# Mutational analysis of an antibody Fv against a DUF2849 domain-containing protein

## The starting complex

The starting design was an antibody Fv, with heavy and light variable domains set side by side against a DUF2849 domain-containing protein from Alphaproteobacteria. All structures and effects on binding described here were computational predictions, not measurements.

Target sequence: MNDVTEDCSEYVVTANEVLSGDTVFRAADDEWVRGIDAAAVLKCEDTGFVALGEAQKDEHANIVMGAYLVEVSREGGAIRPVHIRERIRALGPTVRADLARAAQGFSTSEVVDQ

Starting design: VH: QVQLQQSGAELVRPGTSVKISCKASGYTFALYNVGWVKQRPGHGLEWIGDIYPGTGYTNYNEKFKGKATLTADTSSSTAYMQLSSLTSEDSAVYFCATEYGSDEYWGQGTTLTVSS VL: DIQMTQSSSSFSVSLGDRTTITCKASEDIYFFVAWFQQKPGNAPRLLISGASYLETGVPSRFSGSGSGKDYTLSITSLQTEDVATYYCQQFLGRTWTFGGGTKLEIK

Computed backbone of the complex, before any changes:
């Protein structure tokens, strides 16, 4: 019952890194990355909940906070959240302006069109 | 059909507590945050906080810590907000909302009147 | 917390006119702004996210723009059904705040 249908939704685990406040995503090697395209894509709800349970261990260890699943789709091979607010969160700037795409002229058309 | 159905209007005395419910249907409740918003006449909209029902993780507006307590029961697909130590300033309409798929859904609102 | 200021609490406007509602953040919010419409007795309705992304089903006479701290909602060719209160909202990070609202009235 691991991967049984083509209509399963896909998910990534996201959280905020405690030290920086930045949006992060869980990679396949159980590391946290800042780029959503490096995230592990979890197929179907059951796989998603398993991965979320593992991510909560890092939450209990104060590495991240507020771990949750975000539904994603593939757009030209790129991983993109289906909800616009989560897409902006994933592809837009962080609270660290020195690391943010916004310091380089970020626009919402890049979030929607990408 | 995604729907958020809130409990009915409440008329309560100062100093008591009230628990407002938000029953979700049409989607997997455990996967999506439920947010709560307060609206008083003349004060606009205020975000109270949200809860992720699958983990019970809560995130509060500092202004409402100690006033509001958010819980969720995944077996009944129902989110709850308890308001404590009620005063006339708690008289408002309260909304729950969720972001499911590519859309945002709101409950119909619950009117709370705190009166002596 | 980031403060969101809508400097006008109400406008009286004529049908068919263009109307602009402004919202100023206390710090840069990098397009993490949404606009809501609310009619009396109803829940708020999301119109625009990400400063300029129009939600499904929202008429094309609505548009959003802005950057940094300054954001606007524009309505061209105002209709009677546009009588409502409009709120901006920042959603940068995990804390959200709304502007005070701007009520549109038609003469």

Binder residues carry the prefix H: (heavy) or L: (light), target residues carry none, and numbering is sequential along each chain.

CDR-H1 and CDR-H2 lay across a target helix bearing Glu45, Phe49, Leu52 and Gln56, and the strand bearing Tyr68, Leu69 and Glu71. CDR-H3 met His83 and Arg85, while the light chain covered Ile84, Arg85, Ile88 and Pro93. Each design was built on, and compared with, the best so far, termed the current lead.

## CDR-L3 and the heavy-chain loops

In the model, L:R94I appeared highly detrimental to binding. L:Arg94, in CDR-L3, had hydrogen-bonded to Asn16 and the Gly66 backbone and rested against Tyr68, despite the like charge of nearby Arg89. Isoleucine is shorter and its side chain cannot form hydrogen bonds, which may explain why the complex could not be placed reliably.

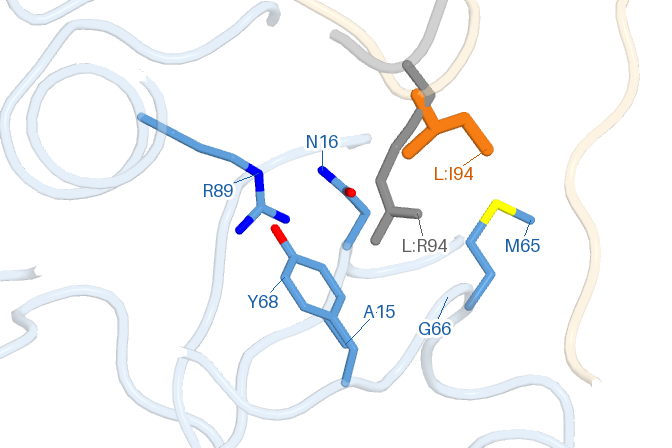
L:R94I near target Asn16, Gly66 and Tyr68, with the old side chain in gray, the new one in orange and target residues in blue. Here and below, any dashes link polar atoms that lie close in one sampled model; the text follows the consensus of the predictions, so the two can differ.

It seemed that H:Y52F and H:S102I, placed together in the current lead, were unfavorable to predicted binding. H:Phe52 still lay against Leu52 and Tyr68, but lacked the hydroxyl that had bonded to the Leu69 backbone. H:Ile102, like the serine, only grazed Val82 and His83. The missing hydrogen bond was a plausible cause, although neither mutation was tested alone.

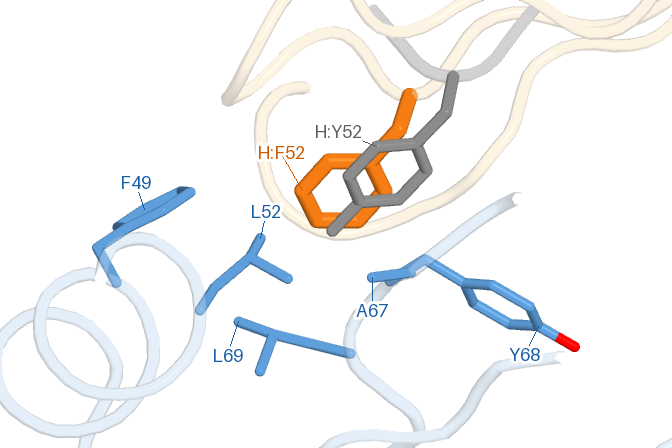
H:Y52F beside target Leu52, Tyr68 and Leu69.

With L:R94K introduced, the predicted affinity fell. Lysine kept the positive charge and touched Asn16, but formed neither the bond to Asn16 nor that to Gly66, and it left Tyr68. A new backbone hydrogen bond from L:Phe91 to Arg89 did not compensate. Arginine's broad guanidinium group therefore seemed to offer more than charge.

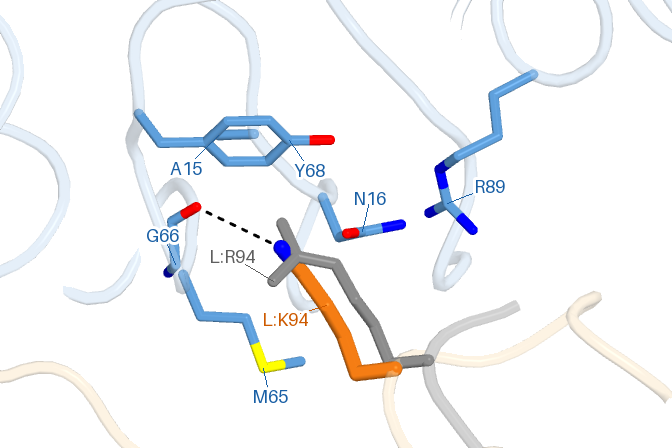
L:R94K near target Asn16, Gly66, Tyr68 and Arg89.

What H:T28Y with L:Q89W did to modelled binding was reduce it severely. H:Thr28 had hydrogen-bonded to Glu45, and L:Gln89 to Arg85. Both polar side chains gave way to bulky rings, and no dependable pose emerged. Crowding at either site could have been responsible.

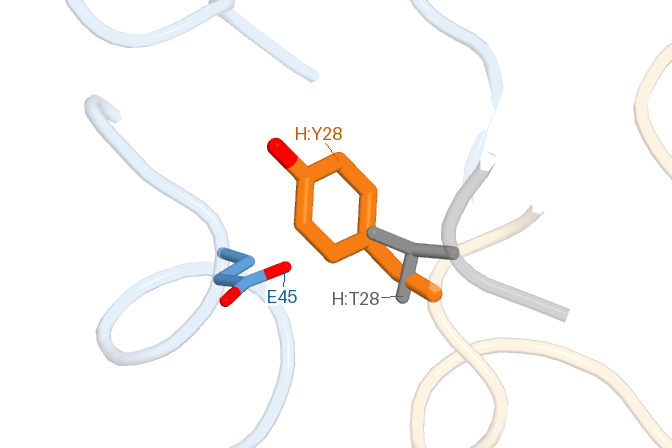
H:T28Y beside target Glu45.

The L:G93W variant showed better predicted binding and became the current lead. L:Gly93 had made no lasting contact with the target, whereas the indole lay against Val95. The gain probably came from covering a hydrophobic side chain without displacing an existing contact.

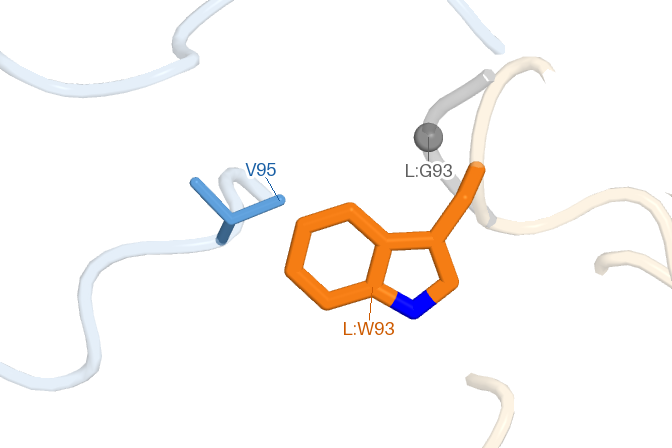
L:G93W beside target Val95.

## The Pro93 loop and the surface from Glu45 to Tyr68

L:Y30M appeared strongly detrimental to computed binding. The tyrosine ring in CDR-L1 had rested on Pro93, but methionine only brushed Pro93 and Gln104. L:Phe31 traded Thr108 for Pro93, L:Tyr53 lost Val112, and the distant H:Ala30 lost Phe49, although H:Tyr57 gained Glu59. A flat ring suits a proline, and its removal may have shifted the whole Fv.

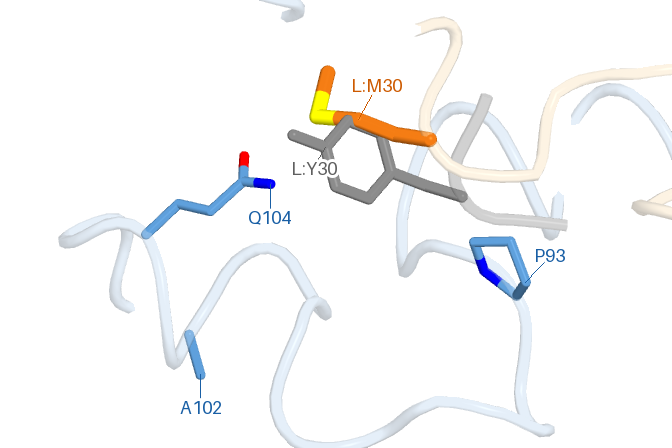
L:Y30M near target Pro93 and Gln104.

It seemed from the prediction that L:R94Q was unfavorable to binding in the current lead. Glutamine preserved the hydrogen bond to Asn16 but reached neither the Gly66 backbone nor Tyr68. Bonding to Asn16 alone was apparently not enough to replace arginine.

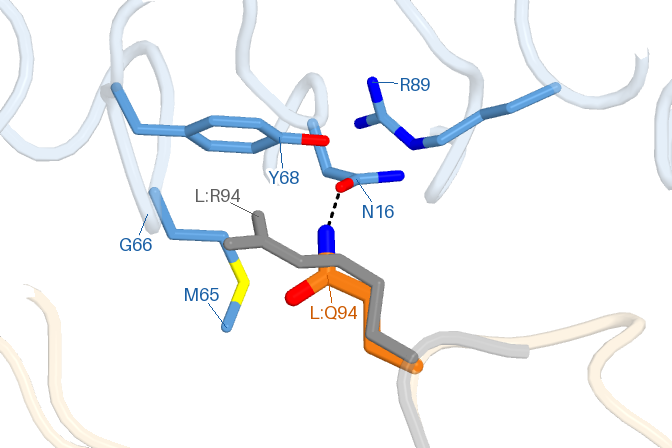
L:R94Q near target Asn16, Gly66 and Tyr68.

With H:T55V introduced, the modelled affinity dropped sharply. Valine resembles threonine in shape and kept its contacts with Leu52 and Gln56, but the neighboring H:Tyr52 lost its hydrogen bond to the Leu69 backbone. The threonine hydroxyl may have helped to organize CDR-H2, though the contacts did not fully explain so large a loss.

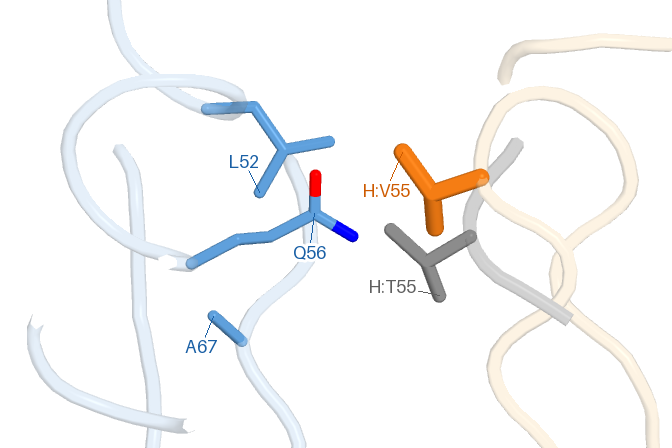
H:T55V beside target Leu52 and Gln56.

The effect of H:T28Q was to reduce predicted binding greatly, leaving no reliable pose. Glutamine can donate a hydrogen bond, as H:Thr28 did to Glu45, but from a longer, more flexible side chain. Taken with the earlier design containing tyrosine here, this suggested a need for a short polar residue.

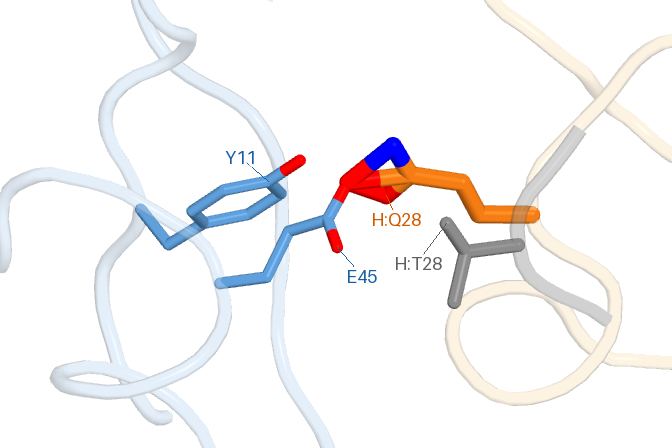
H:T28Q near target Tyr11 and Glu45.

## Around His83, Ile84 and Tyr68

The variant combining H:E99S and L:Y53F showed better computed binding and replaced the current lead. H:Glu99 had formed a salt bridge with Arg85 but also sat near the like-charged Glu86. Serine removed both interactions and kept the contact with His83. L:Phe53 added Val111 to the tyrosine's contacts with Ile84 and Val112, while L:Leu92 and L:Trp93 settled onto Pro93. Relieved repulsion and closer hydrophobic packing were both possible explanations, and could not be separated.

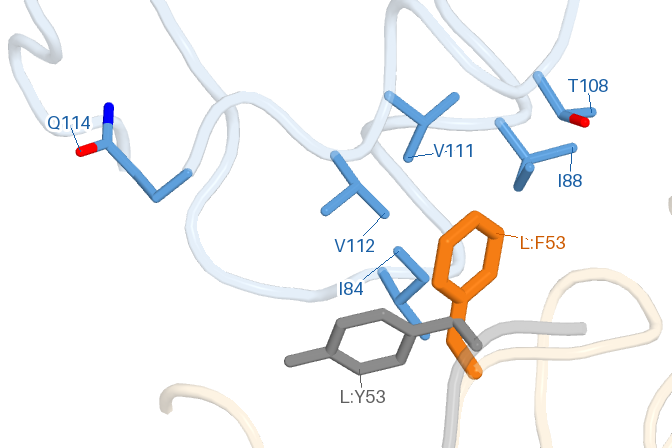
L:Y53F among target Ile84, Val111 and Val112.

H:N33H appeared beneficial to binding in the model, and this design became the current lead. The asparagine in CDR-H1 had scarcely reached Tyr68, whereas the imidazole lay against it, plausibly as a favorable pairing of aromatic rings. H:Tyr57 also gained Glu59. L:Arg94 lost its hydrogen bond to Asn16, so that bond seemed dispensable in this setting.

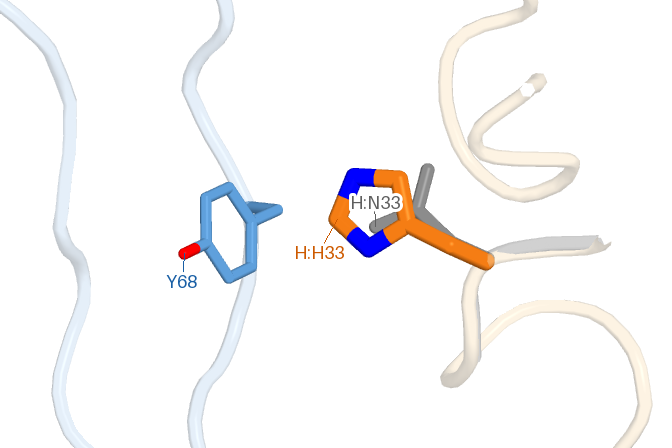
H:N33H beside target Tyr68.

## Around Arg85, Ile88 and the CDR-H1 contacts

It seemed that L:F32L, placed in the current lead, was unfavorable to predicted binding. The phenylalanine had spanned Ile88, Arg89, Gly92 and Pro93. Leucine retained only Ile88, and L:Phe91 lost its own contact with that residue. This surface appeared to need the breadth of a ring as well as hydrophobicity.

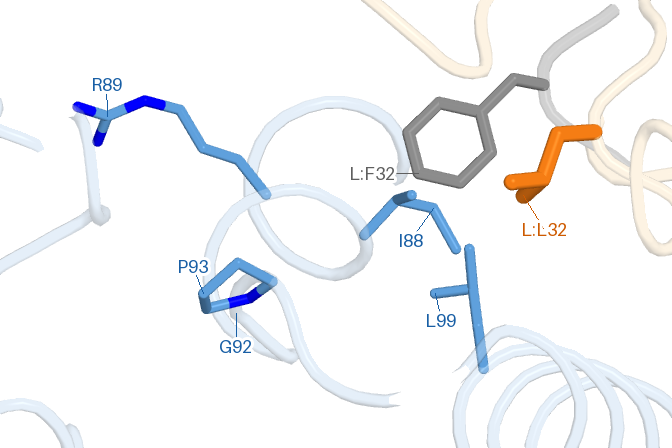
L:F32L near target Ile88, Arg89, Gly92 and Pro93.

With L:A34L introduced, the computed affinity held about steady, and the mutation was not kept. Leucine pressed against Arg85, which alanine had hardly reached, but L:Gln89 lost its hydrogen bond to the same arginine. The gain and loss may have cancelled.

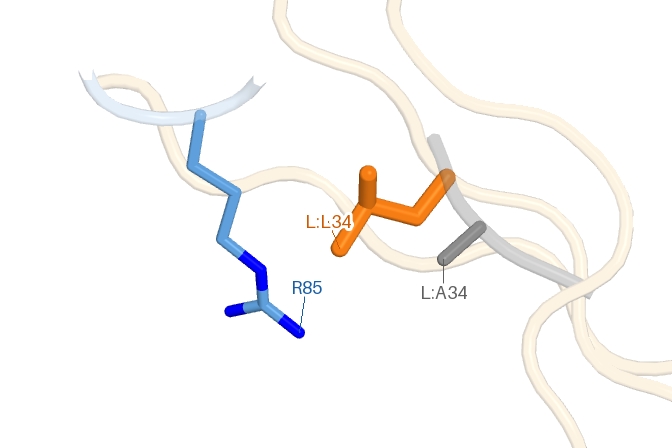
L:A34L beside target Arg85.

What L:F31D with L:S49D did to predicted binding was essentially nothing, and the current lead stood. L:Asp31 kept Thr108 but gave up Phe106. L:Asp49, in the framework, stayed against Ile84 and added a salt bridge to Arg85. Meanwhile, H:Asp103 lost its backbone bond to His83, L:Phe91 lost Ile88 and L:Trp96 lost Arg85, perhaps offsetting the new charge pair.

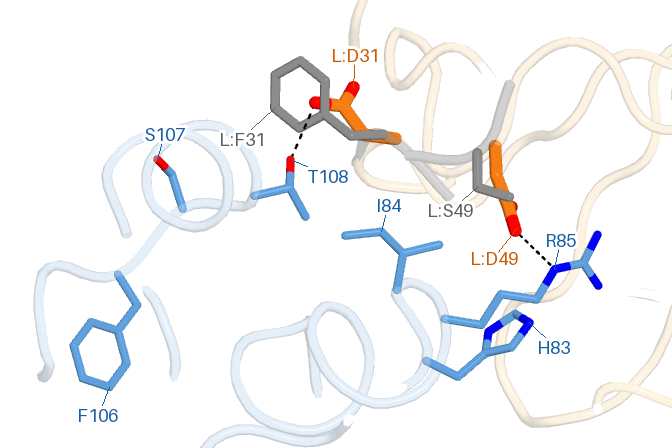
L:S49D and L:F31D near target Ile84, Arg85, Phe106 and Thr108.

The variant carrying H:Y32M and L:F32L showed far poorer predicted binding. L:Leu32 again held only Ile88, and H:Met32 made no stable contact where the tyrosine had hydrogen-bonded to Glu71. The H:Asp103 bond to His83 and the L:Phe53 contact with Ile84 also disappeared. Because L:F32L alone had cost less, losing H:Tyr32 probably added to the damage.

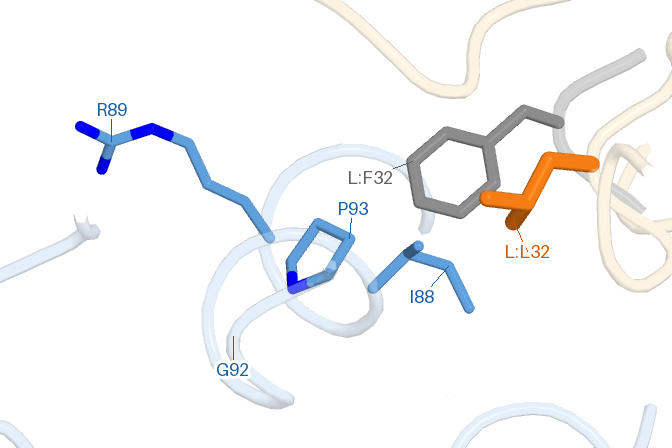
L:F32L against target Ile88, Arg89, Gly92 and Pro93.

H:L31H together with L:A34L appeared detrimental to modelled binding. H:Leu31 had nestled among Tyr11, Glu45, Phe49 and Leu69. Histidine occupied the same site and hydrogen-bonded to Tyr11, while L:Leu34 again gained Arg85 at the expense of the L:Gln89 bond. Since L:A34L alone had been roughly neutral, the likelier cause was the polar ring in a largely hydrophobic pocket.

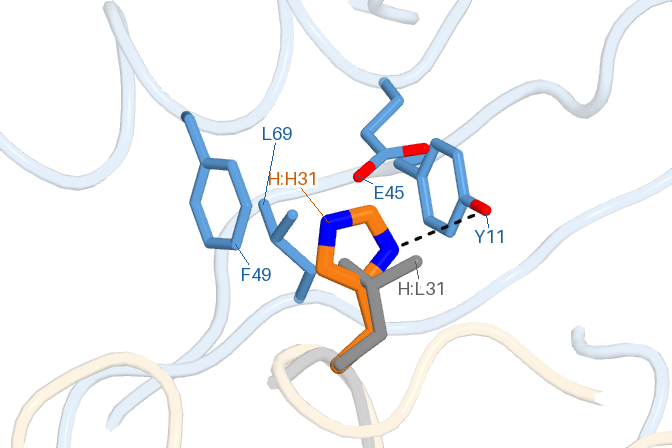
H:L31H among target Tyr11, Glu45, Phe49 and Leu69.

It seemed that L:F91D and L:R94N, placed together in the current lead, were unfavorable to computed binding. L:Asp91 formed a salt bridge with Arg85 but gave up the phenylalanine's contact with Ile88. H:Asp103 lost its bond to His83, and L:Trp96 lost Arg85. L:Arg94 had by then been only loosely engaged, and asparagine merely grazed Asn16. This pointed toward the loss of the ring, although the mutations were not separated.

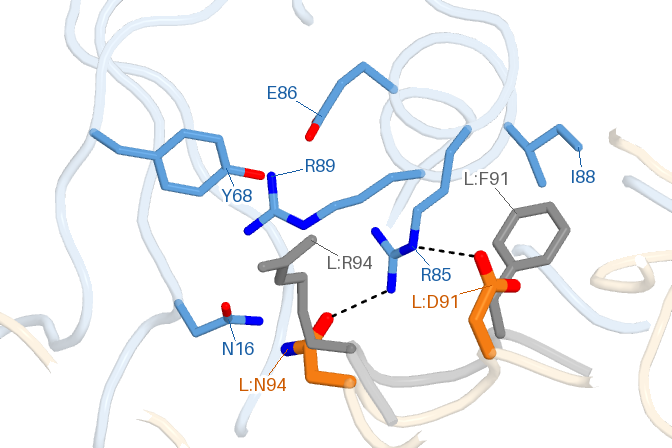
L:R94N and L:F91D near target Asn16, Tyr68, Arg85 and Ile88.

With L:F53N introduced, the predicted affinity was little changed, and the mutation was not adopted. Asparagine kept the contact with Ile84 but lost Val111 and Val112. These valines therefore seemed to contribute little through this CDR-L2 position.

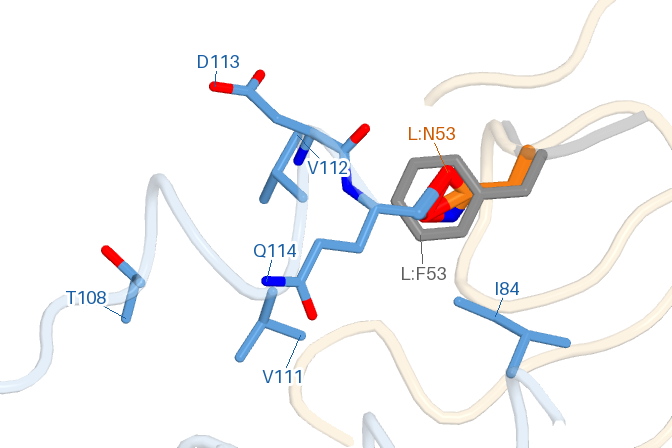
L:F53N near target Ile84, Val111 and Val112.

## The assembled interface

The best design overall carried L:G93W, H:E99S, L:Y53F and H:N33H. It was predicted to bind far better than the starting design, through a confidently modelled interface.

Final design: VH: QVQLQQSGAELVRPGTSVKISCKASGYTFALYHVGWVKQRPGHGLEWIGDIYPGTGYTNYNEKFKGKATLTADTSSSTAYMQLSSLTSEDSAVYFCATSYGSDEYWGQGTTLTVSS VL: DIQMTQSSSSFSVSLGDRTTITCKASEDIYFFVAWFQQKPGNAPRLLISGASFLETGVPSRFSGSGSGKDYTLSITSLQTEDVATYYCQQFLWRTWTFGGGTKLEIK

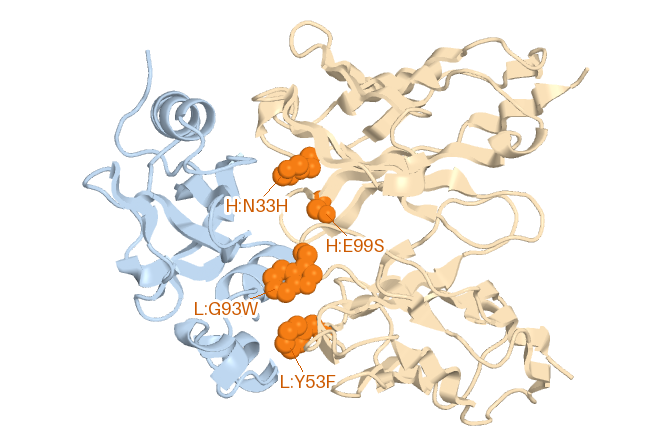
The final complex, with the target in pale blue, the binder in pale orange and side chains that differ from the start as orange spheres.

On the heavy chain, the predictions favored short polar threonines at H:28, against Glu45, and at H:55, against Leu52 and Gln56. They favored leucine at H:31 in the pocket beside Phe49, and histidine at H:33 against Tyr68. Tyrosines at H:32 and H:52, bonding to Glu71 and the Leu69 backbone, also seemed worth keeping, although these were changed only in paired designs.

On the light chain, they favored aromatic rings over the surface from Ile88 to Val95: tyrosine at L:30, phenylalanine at L:32 and probably L:91, and tryptophan at L:93. Arginine was preferred at L:94, at least while it reached Gly66 and Tyr68. L:53 tolerated a polar residue, and L:34 a larger one.

Arg85 remained paired with H:Glu104 and L:Gln89, but designs that added another acid beside it brought no predicted gain, and the design that removed H:Glu99 improved. The predictions argued against lengthening H:28, removing the hydroxyl at H:55, making H:31 polar, or exchanging the rings around Ile88 and Pro93 for aliphatic or charged side chains.